The target is the E3 ubiquitin-protein ligase MIB2 from Ascaridoidea.

Target sequence: MAPVPLDRNFNVDKMNICSFNCDGNLADILFMPCGHRVVCSKCVLNTSLHRCPKCYQHILSAINPRGEKVEIGSNVTKSMVDEKGRKDLAESKKVFDEAEIQKIAEEAAEKAKEAAEKEKNELIRELQMKLEQLELEVYCAICMEQRCSVLFQCGHKACTECSNAARLKLCHICREPITRRTRIFT

Starting nanobody, numbered sequentially: DVQLVESGGGSVQAGGSLRLSCAASGRTVGIRAMAWFRQAPGKEREFVVAIYLRLGSTSYADSVKGRFTISVDNAKDTVYLQMNSLKPEDTAVYYCAARAVSPDLTTGYDYWGLGTQVTVSS

Co-folded model of the target and the binder:
Amino acid sequence: MAPVPLDRNFNVDKMNICSFNCDGNLADILFMPCGHRVVCSKCVLNTSLHRCPKCYQHILSAINPRGEKVEIGSNVTKSMVDEKGRKDLAESKKVFDEAEIQKIAEEAAEKAKEAAEKEKNELIRELQMKLEQLELEVYCAICMEQRCSVLFQCGHKACTECSNAARLKLCHICREPITRRTRIFT
Amino acid sequence: DVQLVESGGGSVQAGGSLRLSCAASGRTVGIRAMAWFRQAPGKEREFVVAIYLRLGSTSYADSVKGRFTISVDNAKDTVYLQMNSLKPEDTAVYYCAARAVSPDLTTGYDYWGLGTQVTVSS
């Protein structure tokens, strides 16, 4: 089985019956990438299936309960072709230009990649700002060596050494005159 | 694997201005704060100014307030120190420093530049 997180709602007692109404077999084949279980192990081999019957998303692979990939419709290929239907089948295959479809798919994938990268960068920036805010609350912004231990009347903080009245007369953050220094325990 | 390169130092008469630059290169994504320190001959290194790169909070030493201004260009990973109304007591080697998040949870500034000389004559 691929390292995919288990669905919290997955329950053997709630597994669906195979969508093809075979002998009431459980739908135990996992379709990727959609993650649905809608057909049994027998029907997956005997059905020419390209899209998930539940969500209609393209099926890239099918996985049995043992974690092994199975080939969808492996028993069907011989029955799809007869001598009288070969001409009609060849004409229908010309409806789709595979190169054009591939180009469209590649453009969509590139757009999705760009959107994901943008969202990732925004999240990184937010986390970086939060980290800086936490560091400002914990460490003295002057030295970055000692924890804040003195609170000024303006609400800003510094360590004992850097906040010494002989060395610091104005708040290093807001530049207000420091009129009160209160020791804090952190 | 972060390198800090200072530039813009030099000689100026009292009352003049200089602008220092510190360019960071390498794996700069982890840098949280950058600062300037200075050291005059025979004296201990002293804090001048710091800035948190994303938050924008600044911290100034009392001796430079109102005269020095730090700014940042996040697109180029560069900080600038505008020094106005310079005095002879500002004469020092100015060092750029950077604070990064580290797995070993160290404190202080993790990276230091080699420094740039500023000389203010009376």
């Amino acid at each position: 089985m691929a390292p995919v997180p288990l669905d919290r709602n997955f329950n053997v007692d709630k597994m669906n019956i195979c969508s093809f109404n075979c002998d009431g077999n459980l739908a135990d084949i996992l379709f990727m990438p959609c993650g649905h279980r809608v057909v049994c192990s027998k029907c997956v081999l005997n059905t020419s299936l390209h899209r998930c019957p539940k969500c209609y998303q393209h099926i890239l692979s099918a996985i049995n309960p043992r974690g092994e990939k199975v080939e969808i419709g492996s028993n069907v290929t011989k029955s799809m072709v007869d001598e009288k239907g070969r001409k009609d089948l060849a004409e229908s295959k010309k409806v789709f230009d595979e190169a054009e479809i591939q180009k469209i798919a590649e453009e969509a994938a590139e757009k999705a990649k760009e959107a994901a990268e943008k969202e990732k960068n925004e999240l990184i920036r937010e986390l970086q700002m939060k980290l800086e805010q936490l560091e400002l609350e914990v460490y003295c912004a002057i030295c970055m060596e000692q924890r804040c231990s003195v609170l000024f009347q303006c609400g800003h903080k510094a360590c004992t050494e850097c906040s010494n009245a002989a060395r610091l007369k104005l708040c290093h953050i807001c530049r207000e005159p420091i009129t009160r220094r209160t020791r804090i325990f952190t | 694997d972060v390198q800090l390169v200072e530039s813009g130092g030099g000689s100026v008469q009292a009352g003049g201005s200089l602008r220092l630059s510190c360019a960071a290169s390498g794996r700069t994504v982890g840098i949280r704060a950058m600062a300037w320190f200075r050291q005059a001959p025979g004296k201990e290194r002293e804090f001048v100014v710091a800035i948190y790169l994303r938050l924008g909070s600044t911290s100034y030493a009392d001796s430079v307030k109102g005269r020095f201004t730090i700014s940042v260009d996040n697109a180029k990973d560069t900080v600038y120190l505008q020094m106005n109304s310079l005095k002879p007591e500002d004469t020092a080697v100015y060092y750029c420093a950077a604070r990064a998040v580290s797995p070993d949870l160290t404190t202080g500034y993790d990276y230091w530049g080699l420094g740039t000389q500023v000389t203010v004559s009376s």

All structures and binding effects here are computed predictions, not measurements.

## Candidate 1

Q: What does Y52R+V101S do to the nanobody?

A: It is expected to make a weaker binder. Y52, in CDR2, lies against target E132, E135, L136 and M144, while V101, in CDR3, only grazes target L131. Arginine might suit the glutamates but probably covers the greasy leucine and methionine poorly. No reliable pose emerges to confirm this.

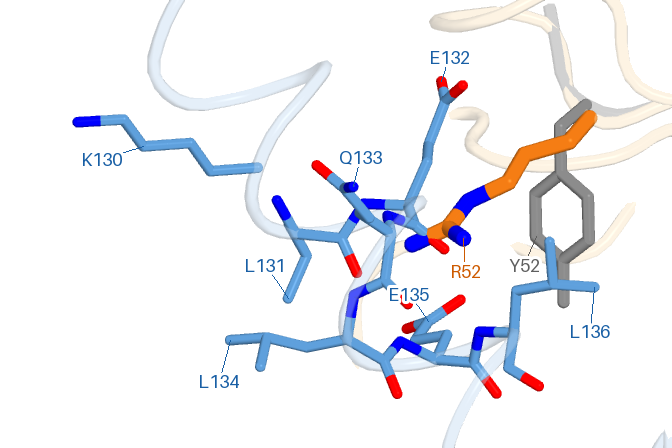
Y52R near target E132, E135 and L136, with the old side chain gray, the new one orange and the target blue. These views use one predicted model apiece and draw its polar contacts as dashes; the text counts only contacts that most of the models share.

## Candidate 2

Q: How does V29N+Y52N fare?

A: A much weaker binder is expected, with no settled pose. V29, in CDR1, hydrogen-bonds to target Q128 through its backbone, which asparagine could also do. Suspicion therefore falls on replacing Y52's broad ring with a small amide.

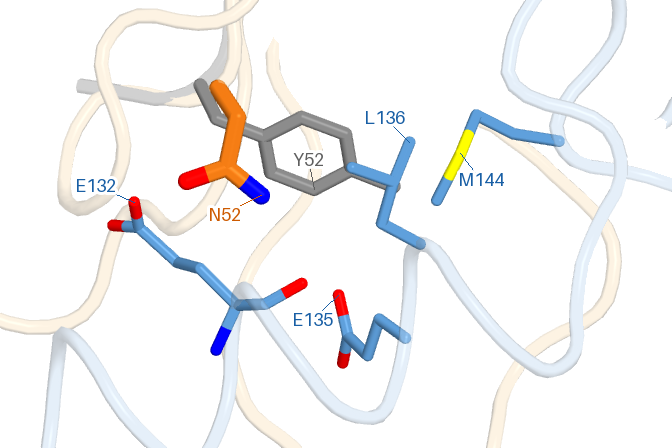
Y52N with target E132, E135, L136 and M144.

## Candidate 3

Q: What follows from R32L+R54Y?

A: This is expected to be a weaker binder. Both arginines touch target E132, and R54 also hydrogen-bonds to target Q128. The new placement is uncertain, but removing two positive charges beside an acidic helix plausibly hurts.

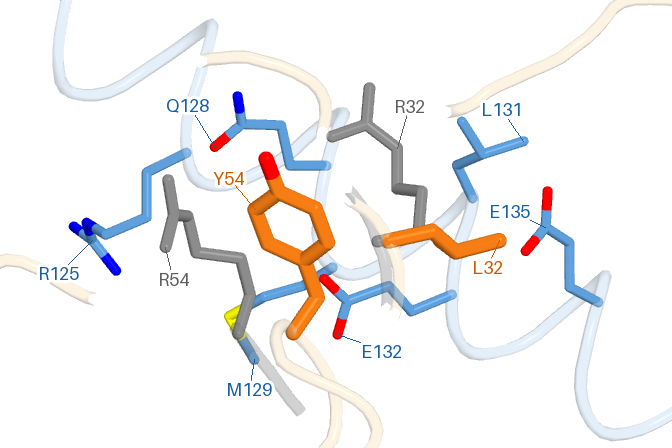
R32L+R54Y with target Q128, M129 and E132.

## Candidate 4

Q: And L53I+T107S?

A: The pair is expected to give a stronger binder and becomes the incumbent. Position 53 skims target E132 before and after. In CDR3, T107 rested against target Y139 and E145, whereas the smaller serine hydrogen-bonds to target Q146 and the backbone of R147. Binder F47, L55 and S59 also gain contacts, so a broader resettling may contribute.

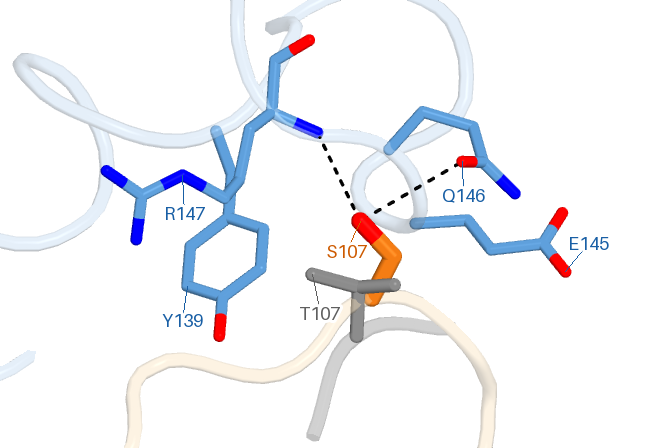
T107S with target Y139, E145, Q146 and R147.

## Candidate 5

Q: What happens with S57T+G108F?

A: We expect a much weaker binder, and its position is unresolved. S57, in CDR2, hardly meets the target, but G108 forms a backbone hydrogen bond with target E145. Glycine permits close approach and unusual backbone angles, which phenylalanine may prevent.

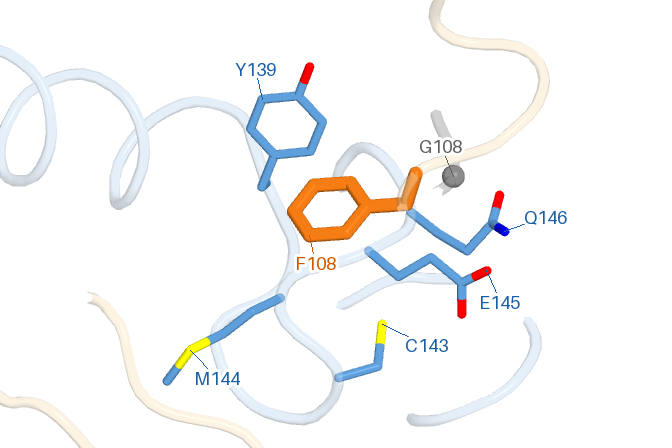
G108F with target C143, M144 and E145.

## Candidate 6

Q: Where does V29D+S57T+D110R land?

A: It is expected to be a stronger binder and takes over as incumbent. Threonine's extra methyl suits a hydrophobic spot, and T57 now nestles against target L136 and I173. D29 keeps the backbone bond to target Q128, and position 110 has no steady contact either way. Binder R54 gains a salt bridge to target E132 and S59 a hydrogen bond to target A141, while binder L105 and T106 lose backbone bonds.

No single mutation can take the credit, but S57T's presence here points to G108F as the previous candidate's problem.

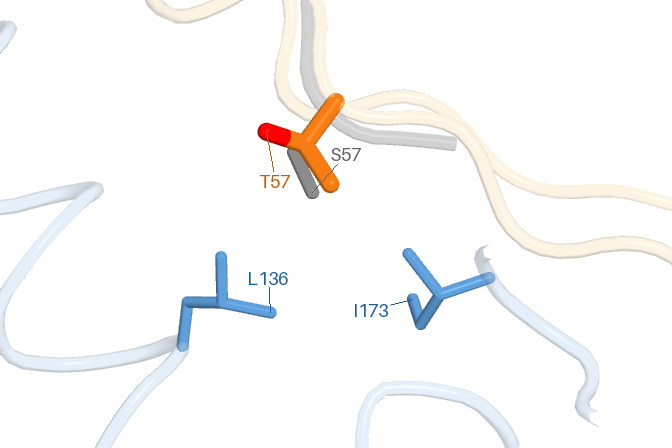
S57T with target L136 and I173.

## Candidate 7

Q: What comes of L55E+T58W+R99L?

A: A far weaker binder is expected, with no dependable pose. R99, in CDR3, forms a salt bridge with target E135 and a hydrogen bond to the backbone of M144, and leucine's side chain can make neither. L55E also puts an acid beside target E132, and T58W adds bulk near target H172 and I173.

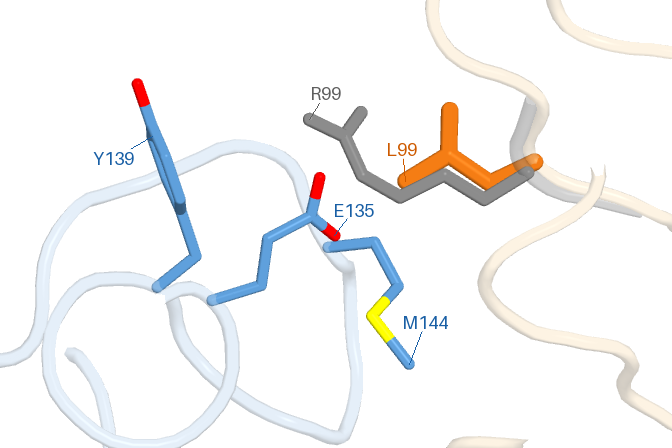
R99L with target E135, Y139 and M144.

## Candidate 8

Q: How about R32E+Y52L+S59N?

A: This one is expected to be a much weaker binder and cannot be placed reliably. Glutamate at 32 would face target E132 and E135, inviting repulsion. Y52 loses its ring, and asparagine may disturb S59's hydrogen bond to the backbone of target A141.

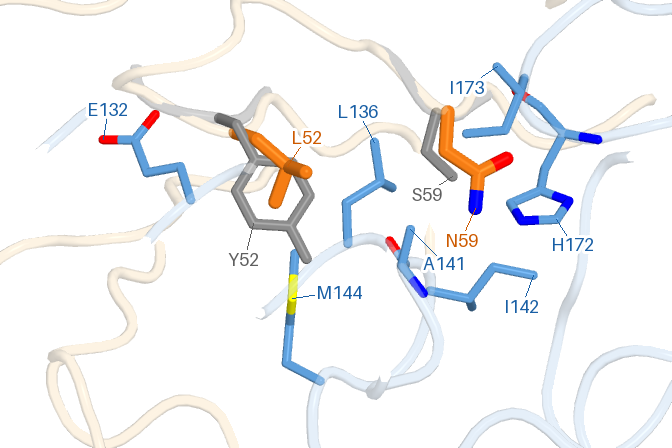
Y52L+S59N with target E132, L136, A141 and M144.

## Candidate 9

Q: What is the effect of R99V+Y109R?

A: Expect a far weaker binder, with an uncertain pose. Valine cannot keep the salt bridge to target E135. Y109, also in CDR3, covers target C143 and M144 and hydrogen-bonds to the backbone of I142, a largely nonpolar site that probably suits arginine poorly.

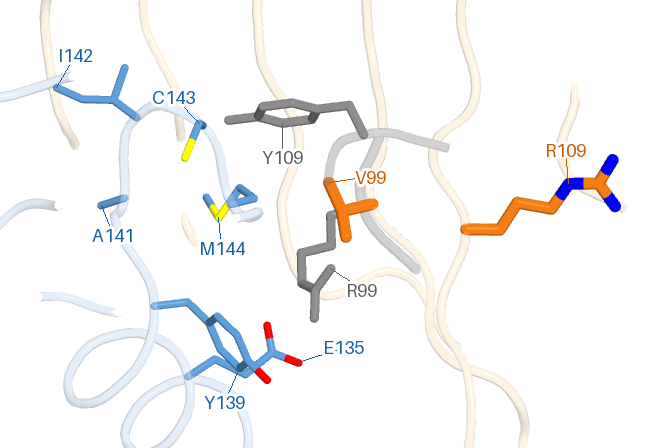
R99V+Y109R with target E135, I142, C143 and M144.

## Candidate 10

Q: What does D29R+R99S bring?

A: It is expected to yield a much weaker binder, without a clear pose. Position 29 binds through its backbone and has accepted both valine and aspartate. The likelier cause is serine at 99, too short and uncharged to replace arginine against target E135.

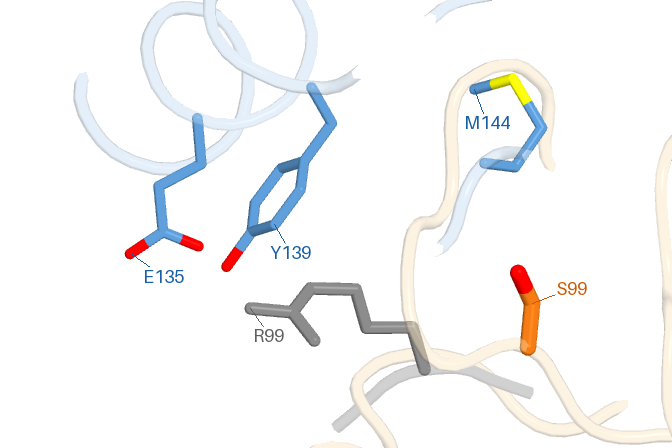
R99S with target E135, Y139 and M144.

## Candidate 11

Q: What should we make of Y52A+I53L?

A: A far weaker binder is expected, and no pose stands out. I53L merely restores a starting residue at the edge of the interface. Y52A is the stronger suspect, since a methyl cannot span target E132, L136 and M144.

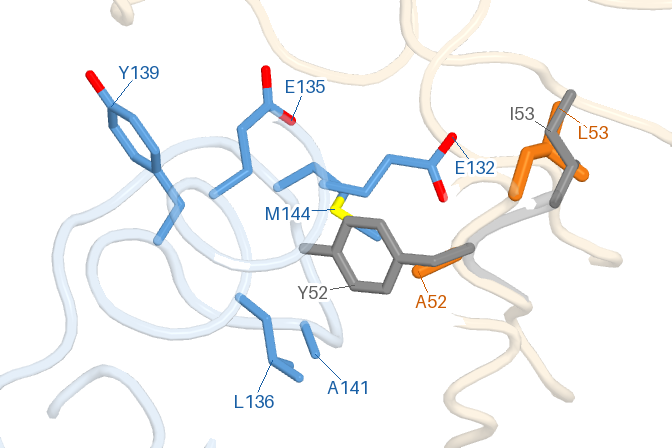
Y52A+I53L with target E132, L136 and M144.

## Candidate 12

Q: How does Y52N+L55R compare?

A: It is expected to be a much weaker binder than the incumbent. L55 leans on target E132 and Q133, so arginine there could meet an opposite charge. The pose is unresolved, but any such benefit seems too small to offset losing Y52's ring.

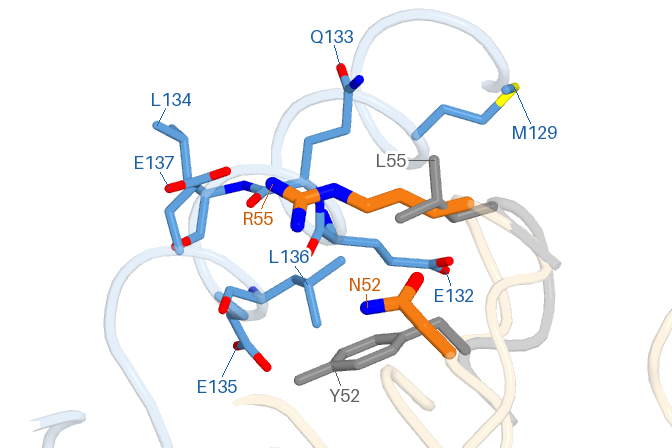
Y52N+L55R with target E132, Q133 and L136.

## Candidate 13

Q: And A33M+Y109F?

A: We expect a far weaker binder, with no trustworthy placement. A33, in CDR1, already touches target M144, so methionine may crowd it. Phenylalanine keeps Y109's ring but lacks the hydroxyl for bonding to target I142. Either loss of fit could be responsible.

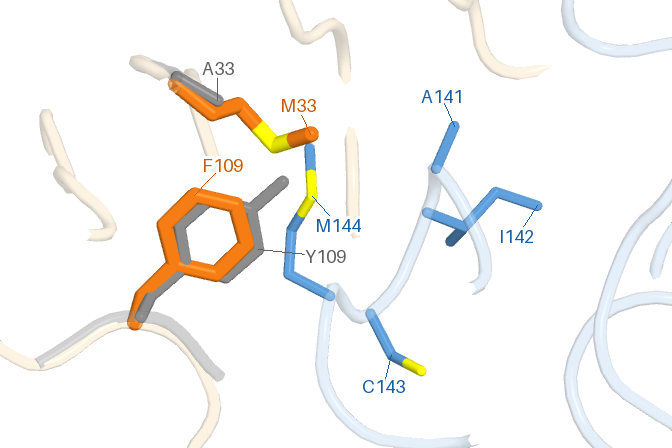
A33M+Y109F with target I142, C143 and M144.

## Candidate 14

Q: What results from T58I+S107T?

A: The result is expected to be a stronger binder, and it replaces the incumbent. Position 58 only brushes target H172 and I173, before and after. S107 had been touching just target E145, while the restored threonine also reaches target Y139 and hydrogen-bonds to E145's backbone. Binder R99 loses its hydrogen bond to target M144.

Serine and threonine at 107 have each accompanied a gain, so the preference may depend on the surrounding residues.

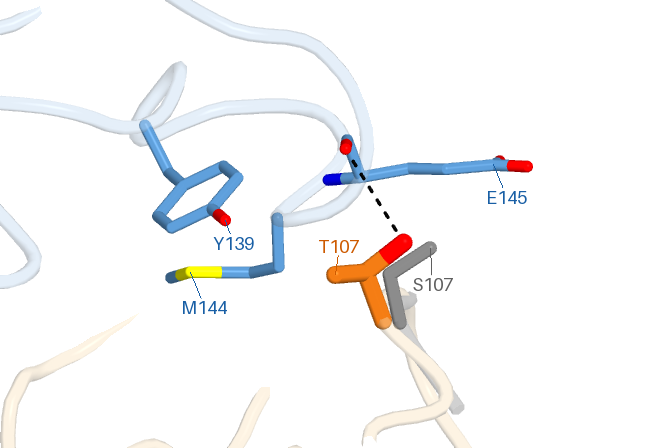
S107T with target Y139, M144 and E145.

## Candidate 15

Q: What does Y52T+R54H do?

A: It is expected to produce a much weaker binder. T52 touches the same target residues as tyrosine, though presumably over less area. H54 hydrogen-bonds to target Q128 and E132 and avoids the like charge of target R125, but gives up the E132 salt bridge. Binder Y60 also loses its backbone bond to target H172, and new contacts, including a salt bridge from binder E44 to target R167, apparently do not compensate.

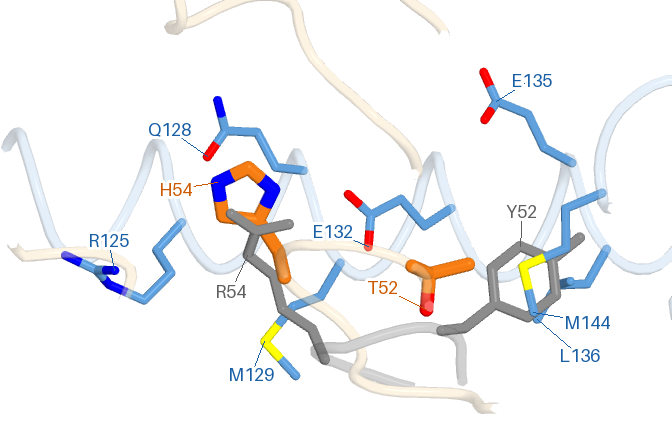
Y52T+R54H with target R125, Q128, E132 and M144.

## Candidate 16

Q: How does R32F+R54F+S59D turn out?

A: A much weaker binder is expected, its pose undetermined. Two phenylalanines strip positive charge from beside target E132 and cannot supply R54's side-chain hydrogen bonds. Aspartate at 59 may also pair poorly with target A141's backbone.

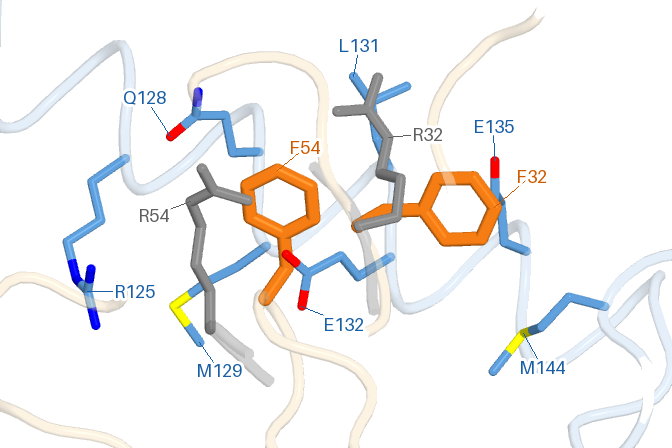
R32F+R54F with target Q128, E132 and E135.

## Candidate 17

Q: What about Y52F+L55M+G108I?

A: This is expected to be a far weaker binder, with no firm pose. The two CDR2 mutations near target E132 are fairly conservative, but isoleucine may obstruct G108's backbone bond, now to target M144. The candidate therefore cannot tell us whether Y52's hydroxyl matters.

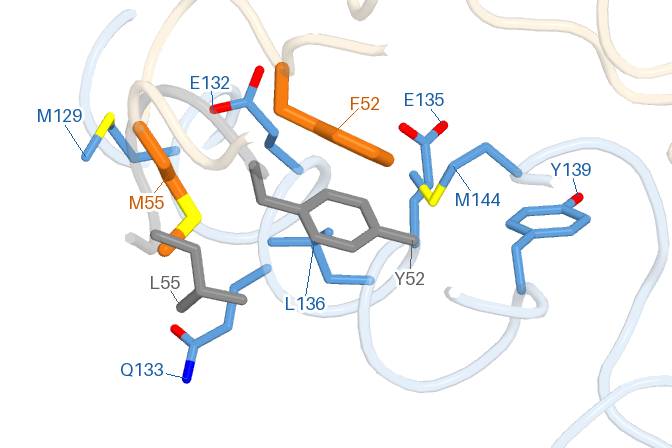
Y52F+L55M with target E132, Q133, L136 and M144.

## What the target wants

Candidate 14 is the overall best and is expected to be a much stronger binder than the start, with a confidently predicted interface. It carries V29D+L53I+S57T+T58I+D110R, with position 107 back to threonine.

Final sequence: DVQLVESGGGSVQAGGSLRLSCAASGRTDGIRAMAWFRQAPGKEREFVVAIYIRLGTISYADSVKGRFTISVDNAKDTVYLQMNSLKPEDTAVYYCAARAVSPDLTTGYRYWGLGTQVTVSS

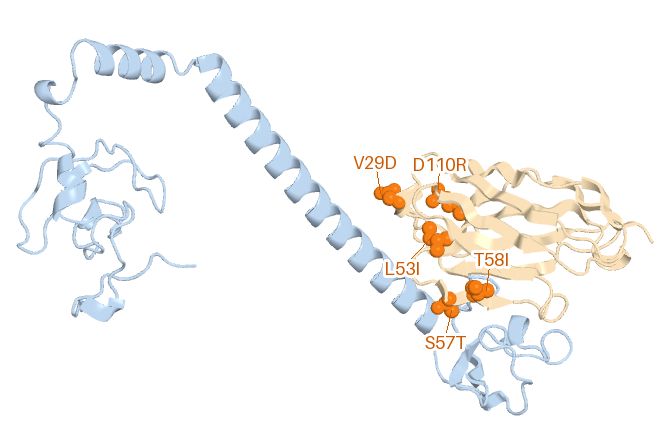
The final complex, with the target pale blue, the binder pale orange and side chains that differ from the start as orange spheres.

Mutations always came in groups, so individual preferences are inferences. Against the target's acidic helix, the predictions favor arginine at binder positions 32, 54 and 99, with R54 pairing with target E132 and R99 with target E135. Around target L136 and M144, they favor tyrosines at 52 and 109, a small A33 and threonine at 57.

Along the target's loops, they favor keeping hydrogen bonds to the backbone, made by binder S59, T107, G108 and Y109 and by framework Y60 and D62. Binder positions 29, 53, 58 and 110 appear more tolerant.

The predictions argue against removing the three arginines, putting acids near target E132, shrinking Y52 and adding bulk at 33 or 108.